# Shaping a minibinder against an RNA-binding protein from Methanobrevibacter

The target, an RNA-binding protein from Methanobrevibacter or possibly one domain of it: MIHNIRYRIFVYENEDETVIIDSLCNILPTAKPDKEIAEGLTGNPITIISGKITKKRESKDFVAKLLASEDLDKDKFSKDLDKKMDKNGNLFLRLSKEAALEEKLKIVDSGDSIHLKIKIAAFPAKKEIAIPIAKELFEC

The starting binder, 69 residues long: QEEKELKELLKQLKDLVKTSKKKDEAYFKKAKELLKKANELYNIIISNWGYLGEISQYEYIIKRQEEQQ

Modelled complex:
């Protein structure tokens, strides 16, 4: 029911890259991220950690972890599902970096986060087709 | 339309961070207000990680400045 999960996380100058990669791996244990160093808005370097999960088993494991999370507000997630999906059937989630370090999956709408773009397996790839698939997948 | 408003908010945030000489309580209150509105608009238009990256960096900048108070 998922084609892929794309992820992105920023490592700021005063953060430990190893700690931040650990937070990503707590959420996506099979992640093998690419690393890019870019100039941030202040001129200081930031490291952009990014990649893609394409295997169905890995996507299933992520969904199971999210649904089992004590920090998931299921009512809010279900209510927000339509708003967090684009016209091509990509579901966008932000997970707390701090919670991820504690192996907790907490969806946030602001603050420092792991960025996820989840392509729902809709045929054709349209939002109105993807929404019911995502609702079944996430038990909404 | 929300994208145009988000761009304007991010410009205001950039100008605030760049030109304010005094990082006092009023500065942080304004910066946090702009960031709150920017996040609300991003969560409506959601389809561009570019804006999320910019918002995230300003959230870090403001947090760091406040911690150094």
């Amino acid at each position: 029911m998922i084609h892929n999960i794309r992820y992105r996380i920023f490592v700021y100058e005063n953060e430990d890259e190893t700690v931040i990669i650990d937070s990503l791996c707590n959420i996506l244990p099979t992640a093998k991220p690419d690393k890019e160093i870019a100039e941030g808005l202040t001129g200081n370097p930031i490291t952009i950690i990014s990649g893609k999960i394409t295997k169905k088993r890995e996507s299933k494991d992520f969904v199971a972890k999210l649904l089992a999370s004590e920090d998931l507000d299921k009512d809010k997630f279900s209510k927000d599902l339509d708003k967090k999906m684009d016209k091509n059937g990509n579901l966008f989630l932000r997970l707390s970096k701090e919670a991820a370090l504690e192996e907790k999956l907490k969806i946030v709408d602001s603050g420092d986060s792991i960025h996820l773009k989840i392509k729902i397996a809709a045929f054709p790839a349209k939002k109105e087709i993807a929404i019911p698939i995502a609702k079944e997948l996430f038990e909404c | 339309q929300e994208e145009k408003e988000l761009k304007e908010l991010l410009k205001q945030l950039k100008d605030l961070v760049k030109t304010s000489k005094k990082k006092d309580e009023a500065y942080f209150k304004k910066a946090k207000e702009l960031l709150k509105k920017a996040n609300e608009l991003y969560n409506i238009i959601i389809s561009n990680w570019g804006y999320l990256g910019e918002i995230s960096q300003y959230e870090y900048i403001i947090k760091r400045q406040e911690e150094q108070q």

The site spans target strands carrying Arg8, Phe10, Phe92, Arg94 and His115, a helix bearing Lys84, and loops around Tyr12, Leu41 and Gly111. The binder meets it with helices 2 and 3 and the loop between them. All structures and effects here come from computation, and none from experiment. Each round modifies the best design so far and is compared with it.

## Round 1

What does p.Tyr42Leu/p.Ile46Glu/p.Gln57Tyr do to the starting binder? Predicted affinity decreases, and the replacements are dropped. Originally, binder Ile46 rests against target Lys84 and Phe92, while binder Gln57 hydrogen-bonds to the backbone of target Leu41. The variant has no reliable modelled placement, so its contacts are unknown. A charge at 46 or a bulky ring at 57 could each be responsible.

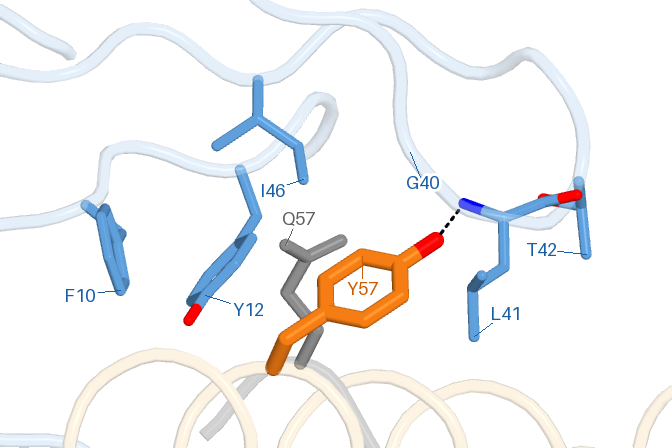
Binder p.Gln57Tyr near target Phe10, Leu41 and Ile46, with the old side chain gray, the new one orange and target residues blue. Only one of the repeated predictions is pictured each time, with dashes for its possible hydrogen bonds; the text follows the consensus of the predictions, so the two can differ.

## Round 2

How does p.Tyr42Phe/p.Glu54Leu fare? Predicted affinity decreases, so the starting design stays. In binder helix 3, Leu54 settles against target Leu41, which glutamate only grazed. However, binder position 42 gives up its faint touch on target Phe92 and Arg94, and binder Gln57 leaves target Ile46. These losses may outweigh the new nonpolar contact.

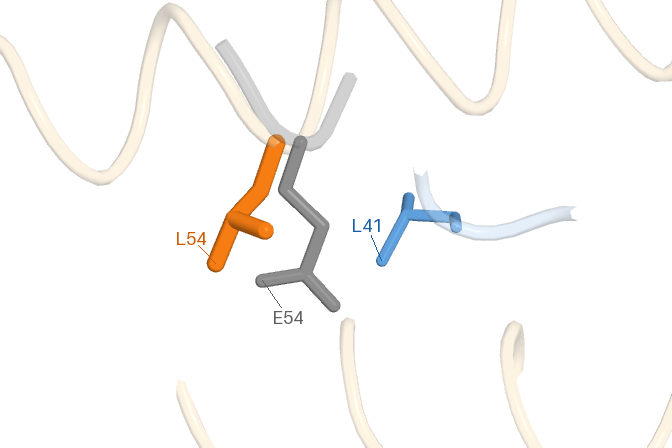
Binder p.Glu54Leu beside target Leu41.

## Round 3

What follows from p.Ile46Leu/p.Ser47Gly in the binder loop? Predicted affinity increases, and both replacements are carried forward. Binder Leu46 lies against target Lys84 and Phe92 just as isoleucine did, and Gly47 only brushes Phe92. Binder Trp49 and Ser56 actually lose packing on target Phe92 and Phe10, respectively. The contacts do not explain the gain, though glycine may let the loop turn more comfortably.

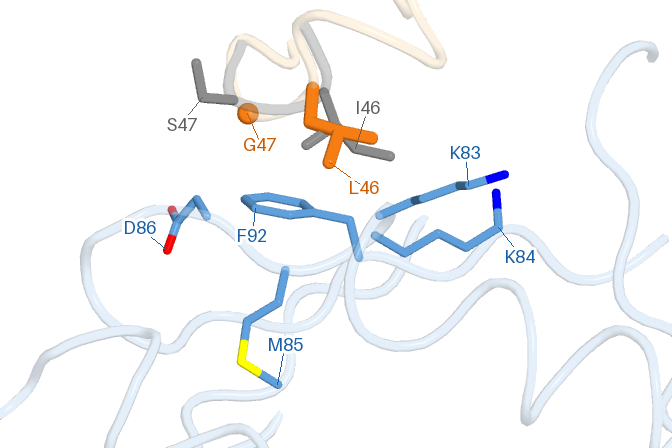
Binder p.Ile46Leu/p.Ser47Gly near target Lys84, Asp86 and Phe92.

## Round 4

What happens with p.Glu59Asp/p.Tyr60Arg in helix 3? Predicted affinity decreases, and neither is kept. Binder Arg60 adds a salt bridge with target Glu15, but the shorter Asp59 loses glutamate's hydrogen bond to the backbone of target Gly111. Binder Asn43 and Ser56 also lose their hydrogen bonds to target Asp109 and Tyr12. A salt bridge at the edge of the site may be too little compensation.

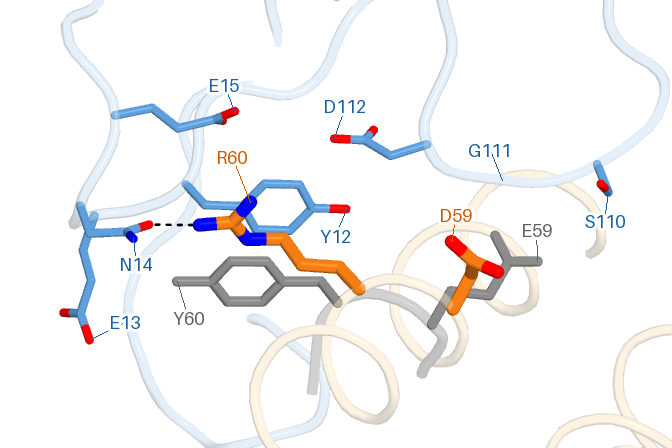
Binder p.Glu59Asp/p.Tyr60Arg near target Tyr12, Asn14, Glu15 and Gly111.

## Round 5

How does the binder respond to p.Leu52Ile/p.Glu59Leu? Predicted affinity decreases sharply, and the pair is discarded. Binder Ile52 still lies against target Arg94 and His115. Binder Leu59 touches target Gly111 without the former hydrogen bond, and binder Gln57 slips off target Phe10. These modest shifts hardly explain so large a drop; isoleucine, which branches close to the backbone, may fit this helical position poorly.

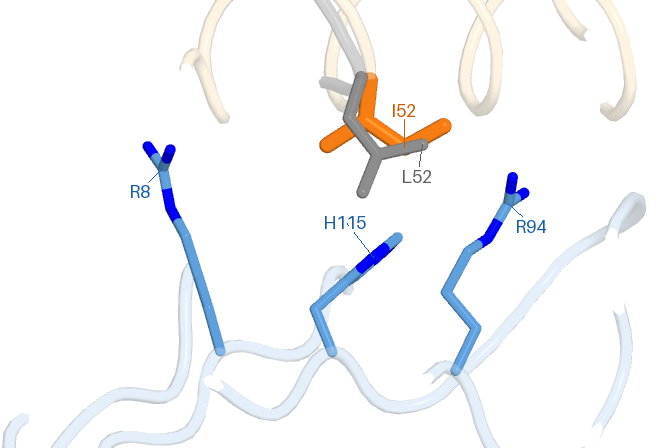
Binder p.Leu52Ile beside target Arg8, Arg94 and His115.

## Round 6

What comes of p.Ser56Gln/p.Tyr58Phe/p.Glu59Val? Predicted affinity increases, making this the best design so far. Binder Ser56 offered just a backbone hydrogen bond to target Tyr12. Gln56 keeps it, packs against target Phe10, Asp112 and His115, and hydrogen-bonds to Arg94, Asp112 and Ser113. An amide both donates and accepts hydrogen bonds, which suits these mixed partners.

Binder Phe58 stays on target Leu41, and binder Val59 touches target Gly111 without bonding to it, so that bond appears dispensable. Gln56 is the likeliest contributor, although it is not tested alone.

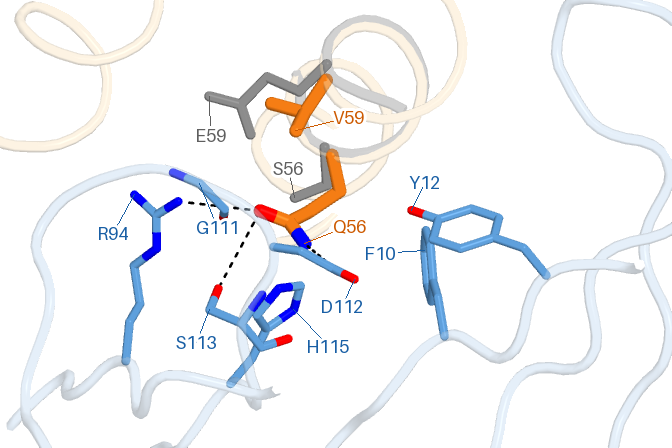
Binder p.Ser56Gln/p.Glu59Val near target Phe10, Arg94, Gly111, Asp112 and Ser113.

## Round 7

Where does p.Tyr42Leu/p.Leu46Gln/p.Gly47Glu lead? To a large decrease in predicted affinity, so the round 6 design stands. Binder position 46 trades packing on target Lys84 and Phe92 for contact with Asp86 and a hydrogen bond to the Met85 backbone. Binder Glu47 forms a salt bridge with target Arg94, which binder Leu42, like tyrosine, only skims. The new polar links may not repay the loss of nonpolar packing and glycine's flexibility.

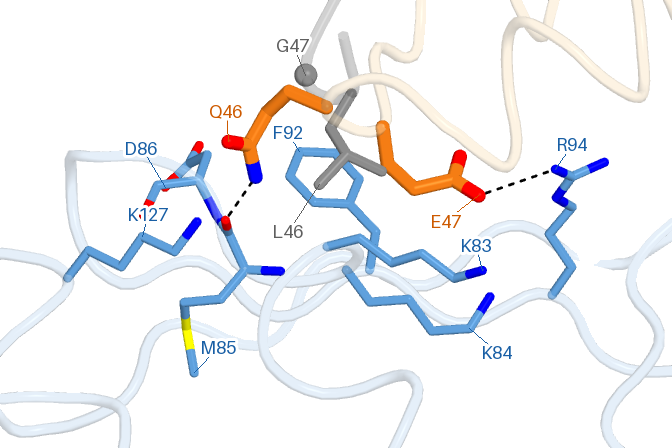
Binder p.Leu46Gln/p.Gly47Glu near target Lys84, Met85, Phe92 and Arg94.

## Round 8

What is the effect of p.Leu52Tyr/p.Gln57Leu/p.Arg64Tyr? Predicted affinity decreases steeply, and all are set aside. No dependable bound arrangement emerges, so any explanation is tentative. Tyrosine may be too large where binder Leu52 met target Arg94 and His115, and leucine cannot make binder Gln57's side-chain hydrogen bond to the target Leu41 backbone.

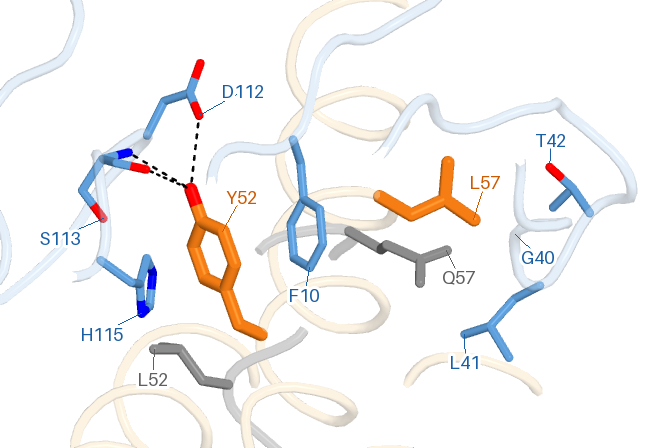
Binder p.Leu52Tyr/p.Gln57Leu near target Phe10, Leu41 and His115.

## Round 9

What does p.Glu54Ala/p.Tyr60Ser/p.Arg64Phe bring? Predicted affinity decreases markedly, and the variant is dropped. Binder Ala54, like glutamate, hardly reaches target Leu41, and binder Phe64 loses arginine's light touch on target Asn14. Binder Ser60 still meets target Tyr12, but offers much less surface than an aromatic ring, which may account for part of the loss.

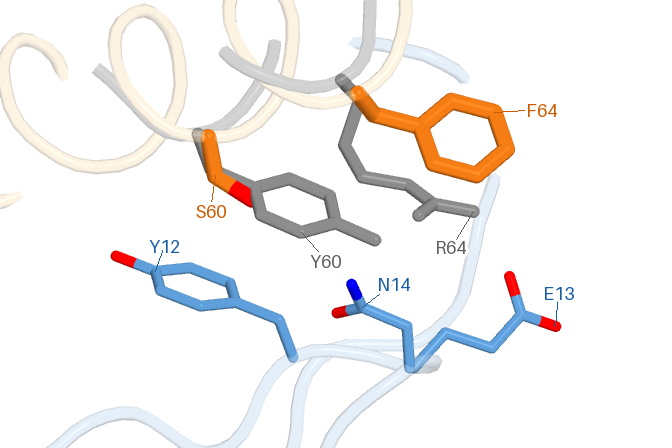
Binder p.Tyr60Ser/p.Arg64Phe near target Tyr12, Glu13 and Asn14.

## Round 10

How does p.Asn43Asp/p.Leu46Lys/p.Gln56Glu turn out? Predicted affinity decreases greatly, and none is retained. Binder Glu56 gains a salt bridge with target Arg94, but leaves Phe10 and sits near the negative Asp112. Binder Asp43 loses asparagine's hydrogen bond to the target Asp109 backbone, since a carboxylate cannot donate one. Binder Lys46 moves off target Phe92 toward Lys83. Each new charge thus lies near a like charge, a plausible cost.

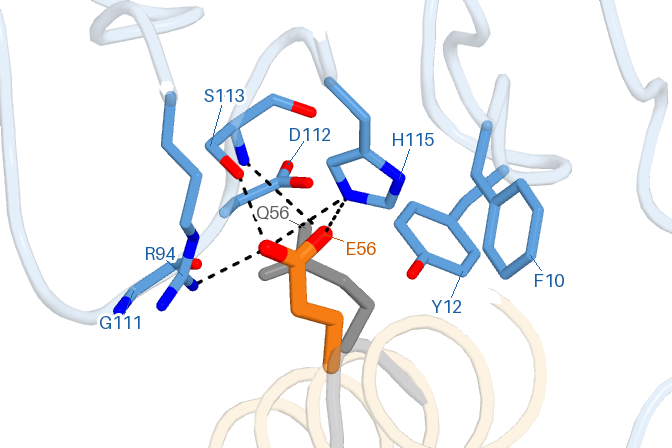
Binder p.Gln56Glu among target Phe10, Arg94, Asp112 and His115.

## Round 11

What results from p.Leu52Ile/p.Gly53Asp/p.Glu54Arg? There is a large decrease in predicted affinity, leaving the best design so far unchanged. Binder Ile52 keeps leucine's partners, Arg54 reaches target Leu41, and Asp53 forms a salt bridge with target Arg8. Yet binder Trp49 loses its backbone hydrogen bond to Arg8, and binder Gln56 loses its Phe10 packing and Asp112 bond. A side chain at 53 may wedge the surfaces apart, though Ile52, shared with round 5, is also suspect.

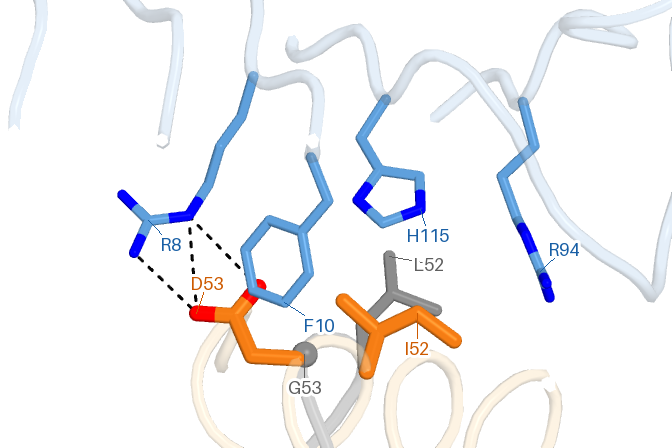
Binder p.Leu52Ile/p.Gly53Asp near target Arg8, Phe10, Arg94 and His115.

## Round 12

What happens when helix 3 receives p.Ile61Lys/p.Arg64Lys? Predicted affinity decreases substantially, and both are discarded. Binder Ile61 covered target Leu41 and Thr42, whereas lysine reaches only Thr42. Binder position 64 remains marginal beside target Asn14. Binder Gln56 gains hydrogen bonds but leaves target Phe10, so lost nonpolar packing is a reasonable explanation.

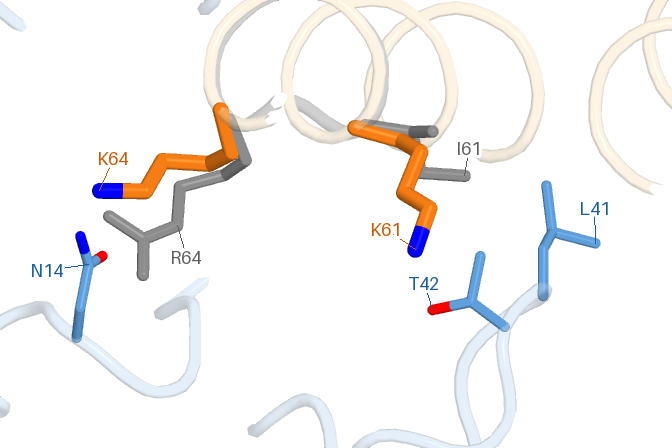
Binder p.Ile61Lys/p.Arg64Lys near target Asn14, Leu41 and Thr42.

## Round 13

What does p.Ile45Glu/p.Leu46Pro/p.Glu54Leu do? Predicted affinity increases, and all are carried forward. Binder Pro46 holds target Lys84 but releases Phe92, which binder Trp49 now contacts again. Binder Glu45 just reaches target Lys83, and binder Leu54 packs against target Leu41. Proline may steady the loop while leucine extends the nonpolar contact. Leu54 also appears in the unsuccessful round 2, so the credit belongs to the combination.

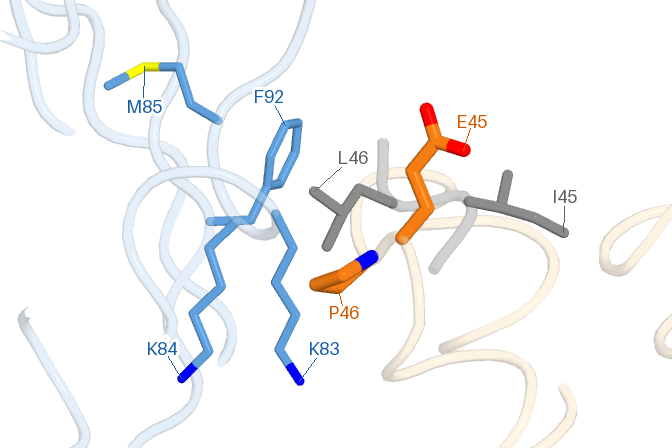
Binder p.Ile45Glu/p.Leu46Pro near target Lys83, Lys84 and Phe92.

## Round 14

What about p.Gln1Ser/p.Gln68Ala, near the binder's two ends? Predicted affinity is essentially unchanged, and the round 13 design stays. Neither position holds a lasting contact before or after. Elsewhere, binder Lys18 gains a hydrogen bond to the target Leu41 backbone and binder Gln57 leaves target Phe10, with no evident net effect.

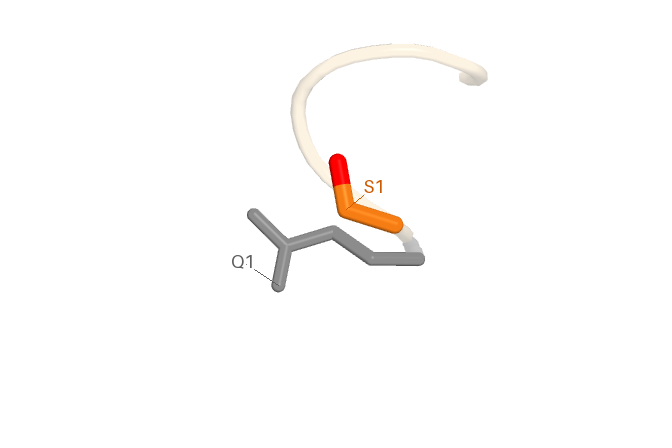
Binder p.Gln1Ser, with no target residue close enough to draw.

## Round 15

How does p.Lys18Phe/p.Asn39Gly/p.Glu45Gln compare? Predicted affinity stays about the same, and the replacements are not adopted. In binder helix 2, Gly39 gives up asparagine's hydrogen bonds to target Arg94 and Asp109. In helix 1, Phe18 gains packing on target Leu41 and Thr42, while binder Gln45 remains peripheral. Gain and loss may cancel, or both may be small.

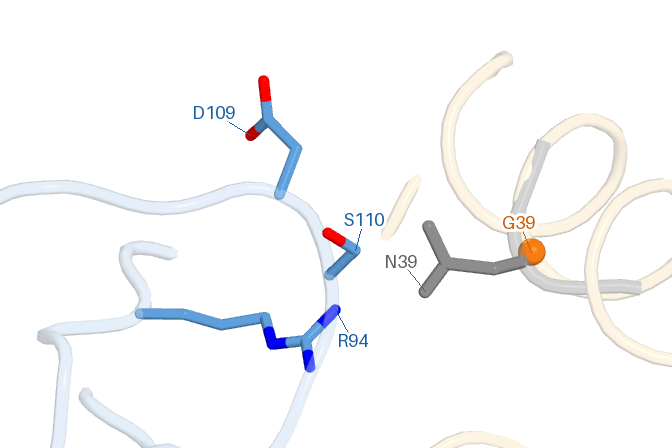
Binder p.Asn39Gly near target Arg94, Asp109 and Ser110.

## Round 16

What changes with p.Lys37Gln/p.Val59Asn? Predicted affinity holds roughly level, so neither is taken up. Binder position 37 makes no lasting target contact with either side chain. Binder Asn59 rests against target Gly111 as valine did, suggesting that this spot can accept a polar or a nonpolar residue.

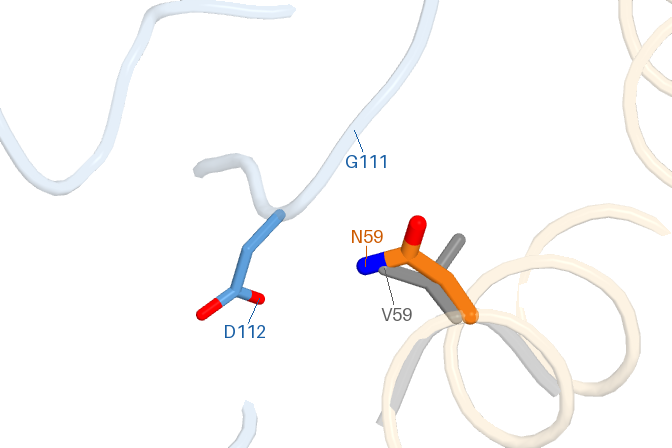
Binder p.Val59Asn beside target Gly111 and Asp112.

## Round 17

What follows from p.Glu8Asp/p.Gln68Ala? Predicted affinity shows no real change, and the best design so far remains. Binder position 8 in helix 1 and position 68 in helix 3 both stay clear of the target, which probably explains why shortening them matters so little.

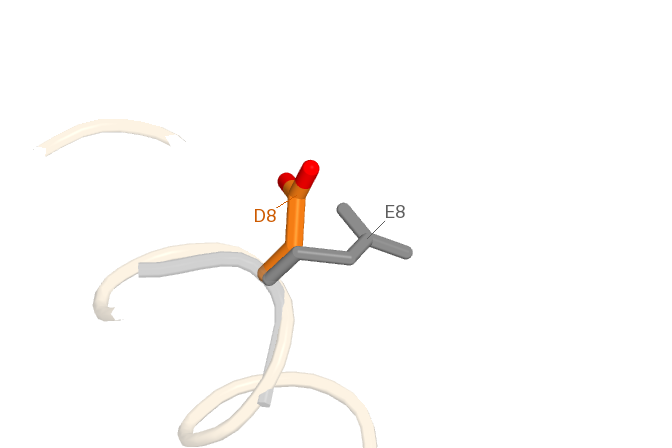
Binder p.Glu8Asp, with no target residue within drawing range.

## Round 18

How does p.Leu54Phe/p.Gln56Arg/p.Phe58Ile fare? Predicted affinity decreases sharply, and the variant is dropped. It cannot be placed on the target with confidence, so the cause is uncertain. Arginine may be too long for binder Gln56's niche and would bring positive charge near target Arg94. The other replacements reshape binder side chains that both lay against target Leu41.

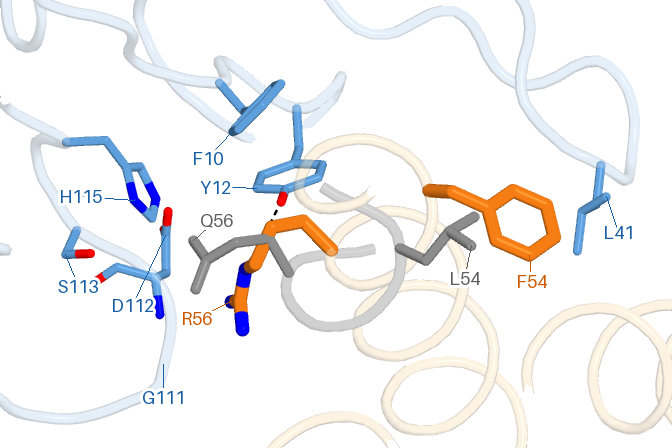
Binder p.Leu54Phe/p.Gln56Arg near target Phe10, Leu41, Asp112 and His115.

## What this target wants from a binder

The best design overall comes from round 13 and combines rounds 3, 6 and 13. Its predicted affinity is far above the starting design's, and its interface is modelled with confidence.

Its sequence: QEEKELKELLKQLKDLVKTSKKKDEAYFKKAKELLKKANELYNIEPGNWGYLGLIQQFVYIIKRQEEQQ

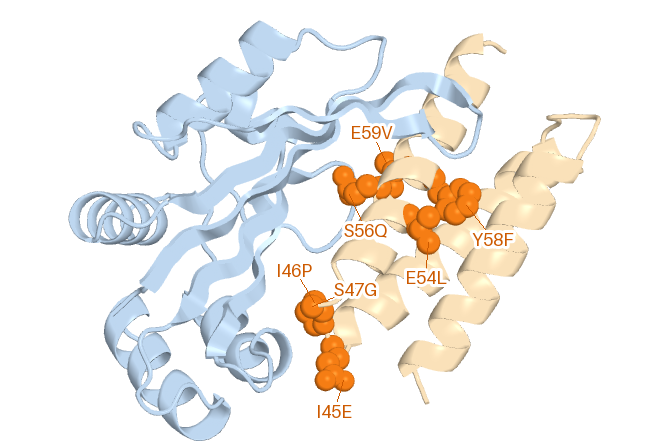
The final complex, with the target pale blue, the binder pale orange and side chains that differ from the start as orange spheres.

The predictions favor a binder centered on helix 3. Its Trp49, never replaced, lies across target Arg6, Tyr7, Arg8, Phe92 and His115 through Lys117. Beside it, they favor leucine at binder position 52, glycine at 53, and a neutral glutamine at 56 to bridge target Arg94, Asp112 and Ser113.

Around target Leu41, they favor nonpolar binder side chains, namely Leu54, Phe58 and Ile61, with Gln57 bonding to the target backbone. Binder Tyr60 supplies a ring against target Tyr12, and binder Asn43 donates a hydrogen bond to the Asp109 backbone. In the binder loop, leucine or proline at 46 is preferred, followed by glycine. Binder position 59 accepts valine or asparagine, and positions 1, 8, 37 and 68 tolerate the replacements tried.

The predictions disfavor charge at binder positions 43, 46, 56 and 61, isoleucine or tyrosine at 52, and salt bridges gained at the expense of existing packing or backbone hydrogen bonds. Because every round changes several residues together, these preferences for single positions remain inferences.